Tuning a nanobody against a putative quinol monooxygenase

The target is a putative quinol monooxygenase from Actinomycetes. The site lies where a helix meets a beta strand, on a surface that mixes aromatic side chains with several acidic ones.

Target sequence: MASISPAQPGKVIRFTAKPGRGDELFALCADASARSSAVDRSIISRSEDDPDTMWAMEWFISDEALAAQDADPSWDAVHEEIGALVTDYESVNVRAVYSHL

Starting nanobody (VHH) sequence: QLQLVESGGGLVQAGGSLRLSCTASGFTDWMGWFRQGPGKEREFVASISRNGGSINYADSVKGRFTISRDNAKNTLYLQMNSLKSEDTAVYYCAAIIFGGSGPMTSESDYKYWGKGTRVTVSS

Modelled complex:
Amino acid sequence: MASISPAQPGKVIRFTAKPGRGDELFALCADASARSSAVDRSIISRSEDDPDTMWAMEWFISDEALAAQDADPSWDAVHEEIGALVTDYESVNVRAVYSHL
Amino acid sequence: QLQLVESGGGLVQAGGSLRLSCTASGFTDWMGWFRQGPGKEREFVASISRNGGSINYADSVKGRFTISRDNAKNTLYLQMNSLKSEDTAVYYCAAIIFGGSGPMTSESDYKYWGKGTRVTVSS
């Protein structure tokens, strides 16, 4: 395994924005992901069938780094801002088993 | 900031029923109910995921309490049946905007809290 380690923690996330707010939601999520010291790899994609729906696949440096970010209240404001744009959300915890460079 | 407001508390006779409500001012993922009895630590009562696919109860309330939610109204409910004197407590609504994977039974799983609604069960 090259850039993503076996058992590396990750999340697969679907966000659906309020109608017509997809661009705004995407920008906030991408900015938040880019600023996170816990995120190791991130791919954020827009649904081809619904421009207001995005899928995020993120892998974190470690379980400890993810837990520390989850506990950090300095992220609360951005989470509230994102939540104001979202009508639906689902997140699945995953573990990396293979990656291709 | 996300606000949670509980309502529906009151005085009720043992064996009776009450329905608590909690209205959130915005989007929430997991929501839950906790309670604090006189002189006790706050304890878990029930939790529910946003789509209702995962529901958890404290053993002391299983079969008597039902948690539910209406996402269109941003409202969480607790139907309390067969009430006992030991159910006397302040009931708190709790929420997290994102994250959470079951069972979400600890206070530290939640970032937002209401001020509580008082339930008194008379013998």

Residues are numbered sequentially along each chain, without an antibody numbering scheme. Nothing here is measured: the structures are predicted, and each outcome is inferred from how a model scores the interface. Every mutant is made from, and compared with, the best binder so far, called the template.

What happens with p.Phe98Arg and p.Tyr112Asn together? Binder Phe98 nestles among target Phe15, His79, Ile82, Gly83 and Tyr89, while binder Tyr112 lies against target Glu80 and hydrogen-bonds to it.

Result: Predicted binding is far weaker, and the model cannot place the binder reliably. A charge in a mostly nonpolar pocket is a plausible cause, though either substitution could be responsible.

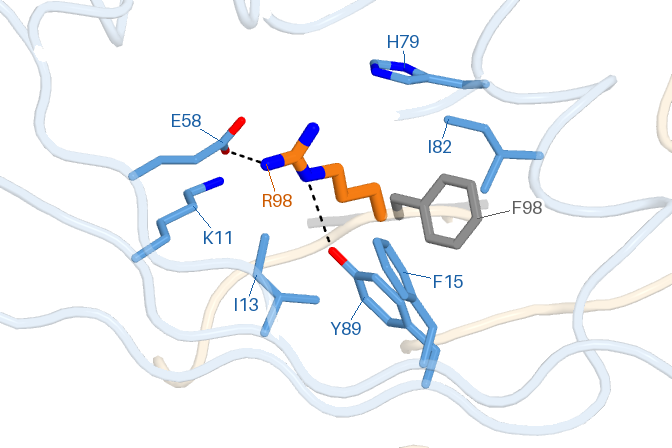
Close-up of p.Phe98Arg, with the old side chain gray, the new one orange and target residues, including Phe15, His79 and Tyr89, blue. Throughout, dashed lines are the polar contacts of just the one model drawn; the text follows the consensus of the predictions, so the two can differ.

How does p.Ile97Leu fare? Binder Ile97 rests against His79 and Glu80 on the target helix.

Result: The prediction is essentially unchanged, and the template stays. Leucine keeps only the Glu80 contact, and binder Phe27 loses target Gly83, apparently at little cost.

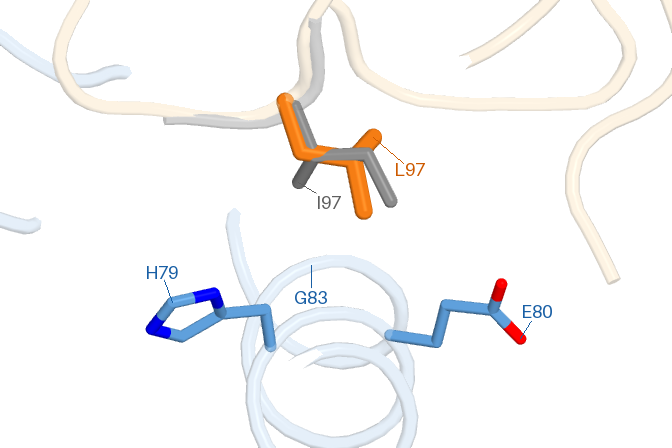
p.Ile97Leu beside target His79, Glu80 and Gly83.

What does p.Phe27His do? The binder's Phe27 ring spans target Gly83, Val86, Thr87, Asp88 and Tyr89.

Result: The mutant comes out about level and is not adopted. Histidine retains just Gly83 and Tyr89, suggesting that a smaller, more polar ring can serve here.

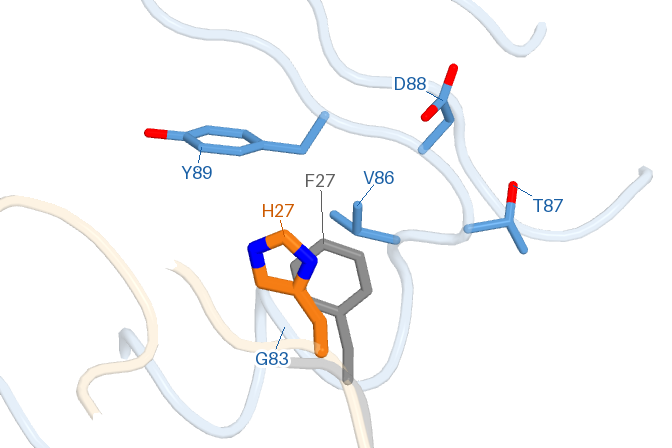
p.Phe27His with target Gly83 and Val86 through Tyr89.

What about p.Phe98Tyr? It adds a hydroxyl to the binder ring seated among target Phe15, His79, Ile82, Gly83 and Tyr89.

Result: This is a predicted loss, and the binding geometry becomes uncertain. The pocket may lack room or a good partner for the hydroxyl.

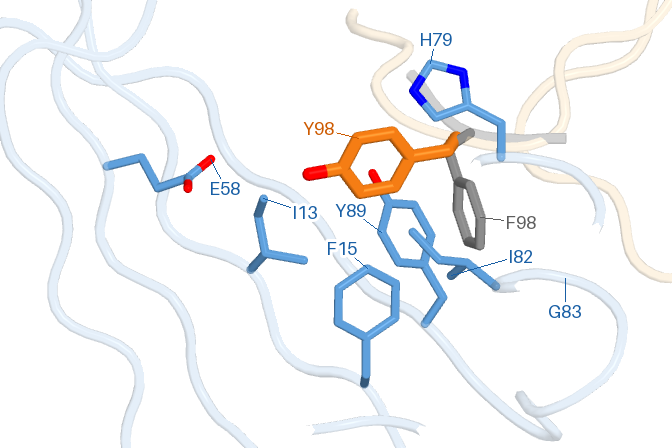
p.Phe98Tyr amid target Phe15, His79, Ile82 and Tyr89.

What follows from p.Ser101Ala? Binder Ser101, in the CDR3 loop, only grazes target Asn93.

Result: Predicted binding is stronger, and this mutant becomes the template. Alanine settles against Asn93, although binder Gln1 loses its backbone hydrogen bond to target Glu80. A snugger fit at the strand may explain the gain.

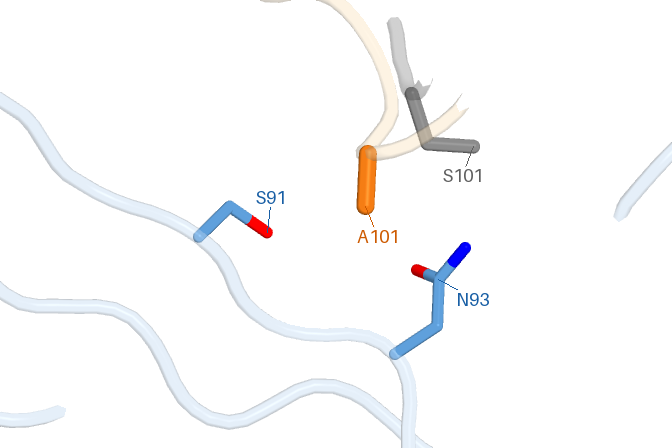
p.Ser101Ala near target Ser91 and Asn93.

How does p.Phe98His compare? It replaces the binder's phenyl ring, lodged between the target helix, Phe15 and Tyr89, with an imidazole.

Result: The mutant falls far behind in the prediction, with no trustworthy placement. Histidine is probably too polar, and perhaps too small, for this pocket.

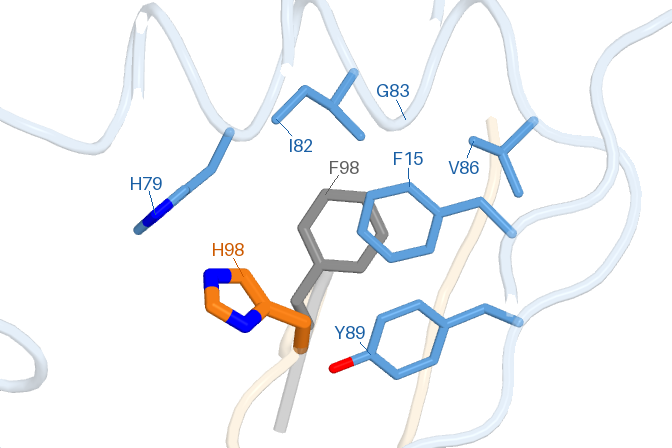
p.Phe98His among target Phe15, His79, Ile82 and Tyr89.

What is the effect of p.Ser49Arg? Binder Ser49, in CDR2, has no consistent contact with the target.

Result: The substitution is predicted to boost binding and joins Ala101 in the template. Arginine merely brushes target Tyr89 and Ser91. However, binder Phe27 now touches target Thr87, binder Phe98 reaches target Val86, and binder Gly99 forms a backbone hydrogen bond to target Tyr89, while binder Asn51 loses its bond to target Glu90. The benefit seems indirect, perhaps from better seating along the strand.

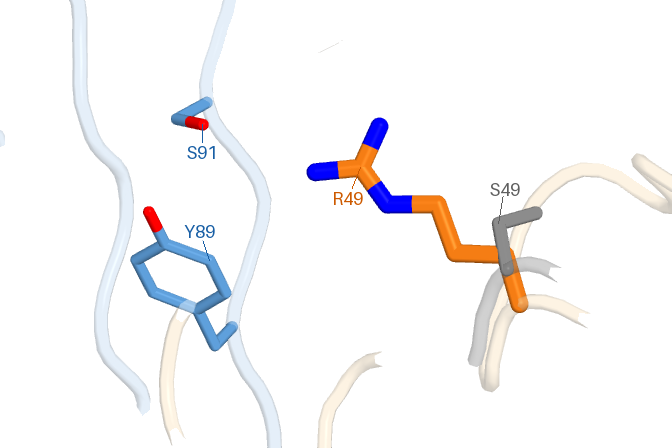
p.Ser49Arg next to target Tyr89 and Ser91.

What does p.Ile97Leu do on this template? Binder Ile97 still leans on target His79 and Glu80.

Result: This time it is inferior by the score. Leucine again loses His79, and binder Lys111 loses its hydrogen bond to the backbone of target Asp70. A new salt bridge from binder Arg50 to target Asp88 apparently fails to compensate. A neutral swap in one background can be costly in another.

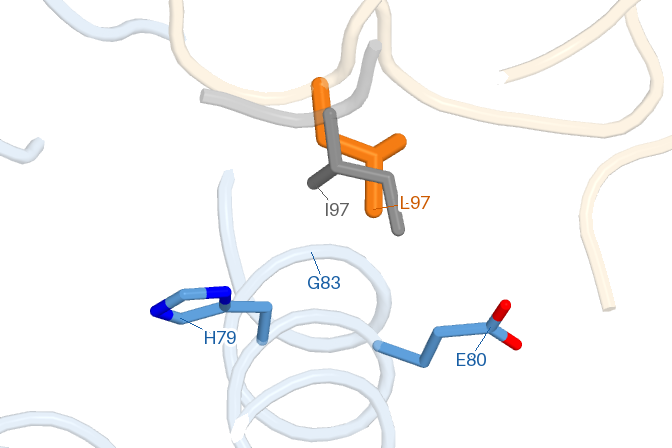
p.Ile97Leu facing target His79, Glu80 and Gly83.

What if p.Phe98Ala is paired with p.Gly99Ile? Binder Phe98 occupies its pocket, now including target Val86, and the backbone of binder Gly99 bonds to target Tyr89.

Result: The predicted loss is large, and no dependable arrangement emerges. Alanine would leave the pocket mostly empty and isoleucine could crowd the strand, but their effects cannot be separated.

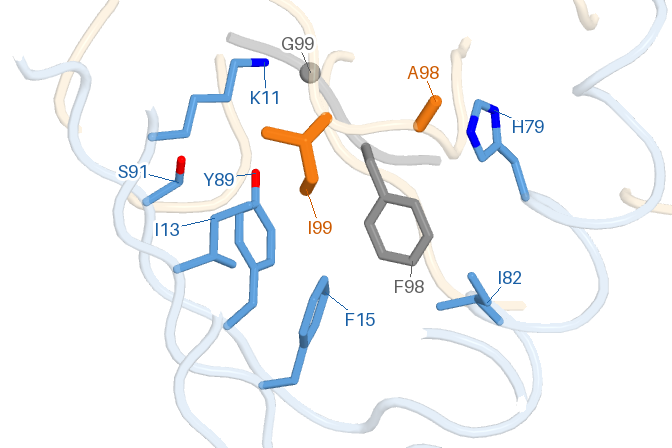
p.Phe98Ala and p.Gly99Ile with target Phe15, His79, Tyr89 and Ser91.

How do p.Phe98Tyr and p.Tyr112Trp perform together? Both enlarge binder aromatics, one touching the pocket around target Phe15, the other hydrogen-bonded to target Glu80.

Result: Predicted binding is much weaker. Tyrosine reaches target Ile13 but gives up Ile82, Gly83 and Val86. Tryptophan lies against target Asp76 and Glu80 without the old hydrogen bond, though the backbone of binder Leu2 gains one to Glu80. Tyr98 is already unfavorable alone on an earlier template, and Trp112 may add to the cost.

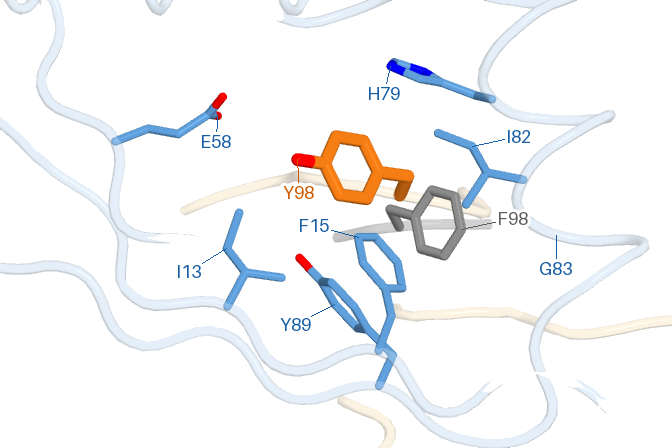
p.Phe98Tyr surrounded by target Ile13, Phe15, His79 and Tyr89.

Where does p.Arg50Tyr lead? Binder Arg50 makes only glancing contact with target Thr87 and Asp88.

Result: It comes out behind in the prediction. Tyrosine hydrogen-bonds to the Thr87 backbone and presses against target Asp88 and Tyr89, and binder Ala101 regains contact with target Asn93. Yet binder Phe27 loses target Thr87 and Asp88, and binder Phe98 loses target Gly83. The new ring may compete with Phe27 for the same surface.

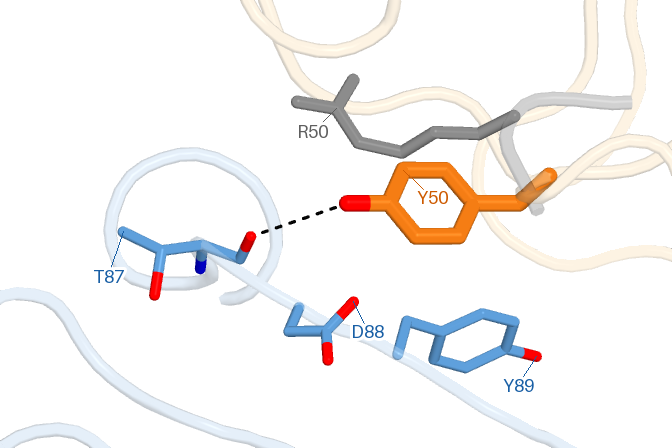
p.Arg50Tyr alongside target Thr87, Asp88 and Tyr89.

What difference does p.Gly99Ala make? It adds a methyl group where the binder backbone hydrogen-bonds to target Tyr89.

Result: It is predicted to diminish binding sharply. The binder shifts, the bond disappears, and alanine only skims target Glu80, Gly83 and Ala84. Binder Phe27 and Phe98 lose target Thr87 and Val86, respectively. Glycine probably permits a close approach or backbone shape that a side chain prevents.

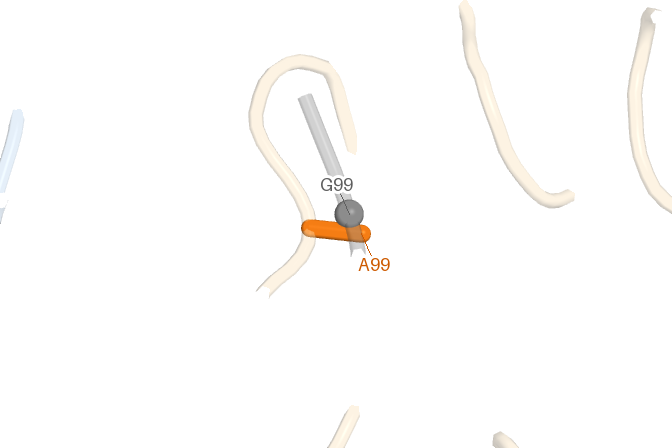
p.Gly99Ala, with the old binder laid onto the new pose and no target residue near enough to draw.

What comes of p.Asp29Gly with p.Ile97Leu? Binder Asp29, in CDR1, touches target Tyr89, and binder Ile97 touches target His79 and Glu80.

Result: The pair is far inferior by the score. Glycine loses the Tyr89 contact, while leucine keeps its helix contacts and binder Arg49 gains a hydrogen bond to the backbone of target Ser91. A floppier CDR1 may contribute, but leucine alone is also unfavorable on this template.

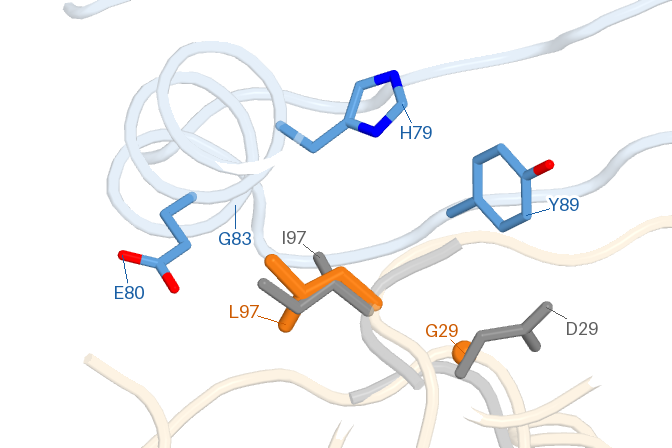
p.Asp29Gly and p.Ile97Leu with target His79, Glu80, Gly83 and Tyr89.

How does the interface respond to p.Asn51Tyr? Binder Asn51 hydrogen-bonds to target Asp88 and the backbone of target Tyr89.

Result: A large predicted loss follows. Tyrosine lies against Asp88 and still bonds to it, but neither it nor binder Gly99 now bonds to Tyr89, and binder Phe98 loses target Val86. The bulky ring likely holds the loops away from the strand.

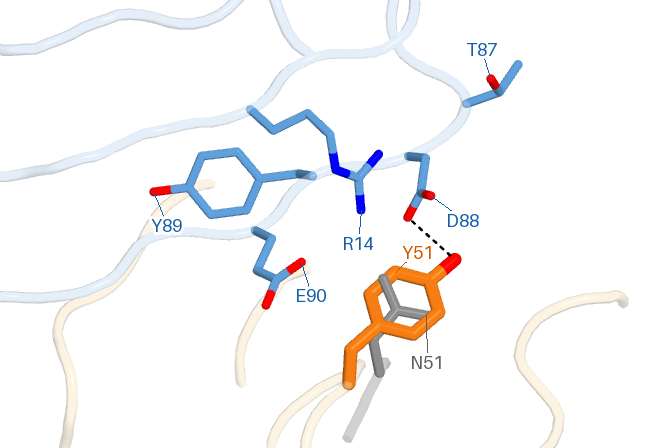
p.Asn51Tyr near target Arg14 and Thr87 through Glu90.

What about p.Arg50Phe plus p.Tyr112Phe? Binder Arg50 lightly contacts target Thr87 and Asp88, and binder Tyr112 hydrogen-bonds to target Glu80.

Result: Predicted binding is weaker. Phe112 still touches Glu80 but has no hydroxyl to bond with. Phe50 rests on Asp88, while binder Phe27 again loses target Thr87 and Asp88 and binder Phe98 loses target Val86. Either substitution could account for the decline.

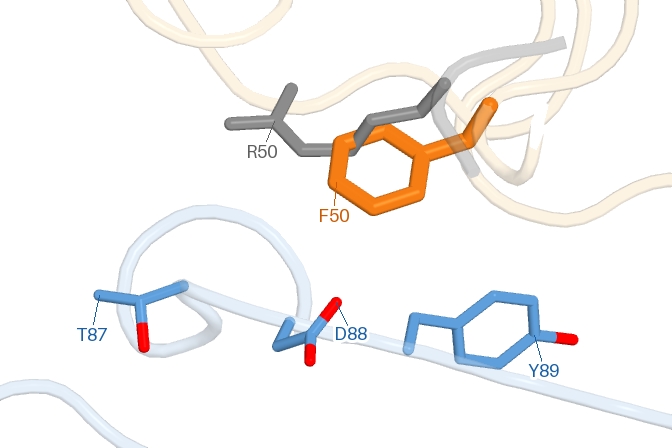
p.Arg50Phe beside target Thr87, Asp88 and Tyr89.

What happens with p.Ile96Glu? Binder Ile96, at the base of CDR3, makes no lasting contact with the target.

Result: The mutant lands far behind in the prediction. Glutamate makes no lasting contact either, while binder Phe98 loses target Gly83 and Val86. The contacts alone do not explain so large a drop, but a charge may disturb the packing that supports the loop.

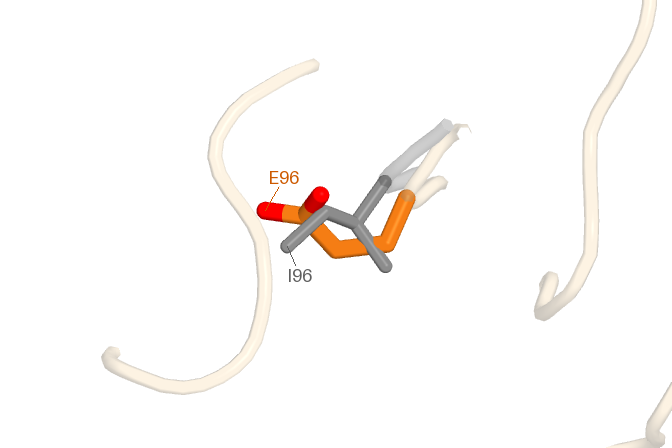
p.Ile96Glu, with no target residue close enough to draw.

How do p.Gly100Asn and p.Ala101Ser fare together? Neither binder residue holds a stable target contact in this template, and the second substitution restores the original serine.

Result: The pair comes out ahead in the prediction and becomes the template. Asn100 hydrogen-bonds to target Lys11 and Asp70, and Ser101 to the backbone of target Asn93. Binder Arg49 gains a bond to the backbone of target Ser91, and the backbone of binder Gly99 also bonds to Ser91. This polar network probably explains the gain, though neither substitution can be credited alone. Given alanine's earlier advantage, the preference at binder position 101 may depend on its neighbors.

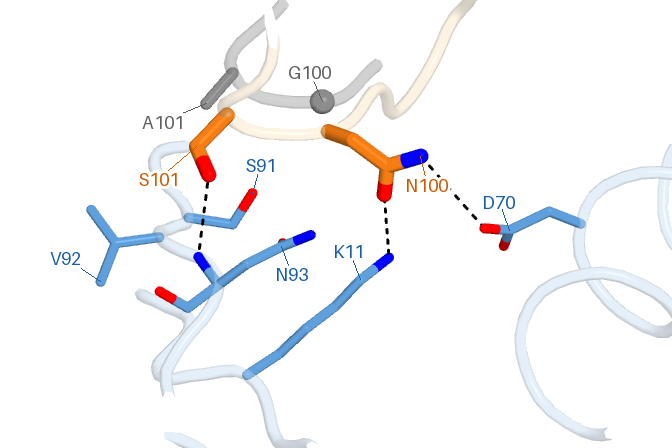
p.Gly100Asn and p.Ala101Ser with target Lys11, Asp70, Ser91 and Asn93.

This mutant is the best overall, with a confidently modelled interface and far stronger predicted binding than the start. With Ser101 restored, its net substitutions are p.Ser49Arg and p.Gly100Asn.

Final sequence: QLQLVESGGGLVQAGGSLRLSCTASGFTDWMGWFRQGPGKEREFVASIRRNGGSINYADSVKGRFTISRDNAKNTLYLQMNSLKSEDTAVYYCAAIIFGNSGPMTSESDYKYWGKGTRVTVSS

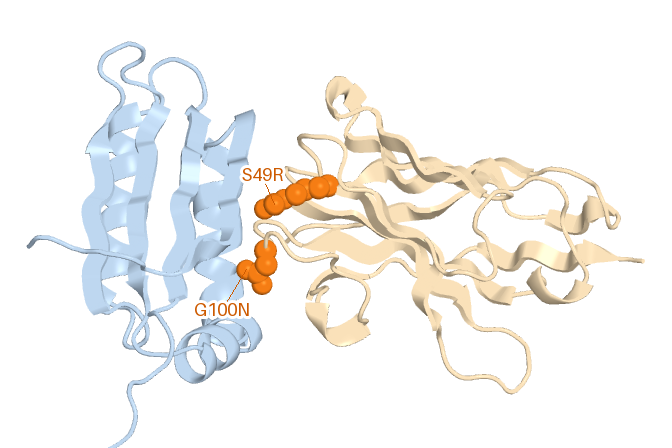
The final complex, with the target pale blue, the binder pale orange and side chains that differ from the start as orange spheres.

Against this target, the predictions favor a binder with phenylalanine at 98, filling the pocket between helix and strand, and glycine at 99, letting the backbone bond to target Tyr89 and Ser91. Along the helix, they favor keeping nonpolar Ile97 against target His79 and Glu80, the Tyr112 hydroxyl on target Glu80, and positive Lys111 paired with target Asp76, although Tyr112 is never changed alone and Lys111 is never changed at all.

Around the strand, the favored binder residues are hydrogen bonders: Arg49, compact Asn51, and Asn100 together with Ser101. Binder Phe27 and Asp29 cover target Tyr89, with histidine tolerated at 27 in the starting design. The predictions argue against binders with polar or charged residues at 98, a side chain at 99, leucine at 97, aromatic rings at 50 or 51, or glutamate at 96. They also caution against adding contacts that displace those the binder's Phe27, Phe98 and Gly99 already make.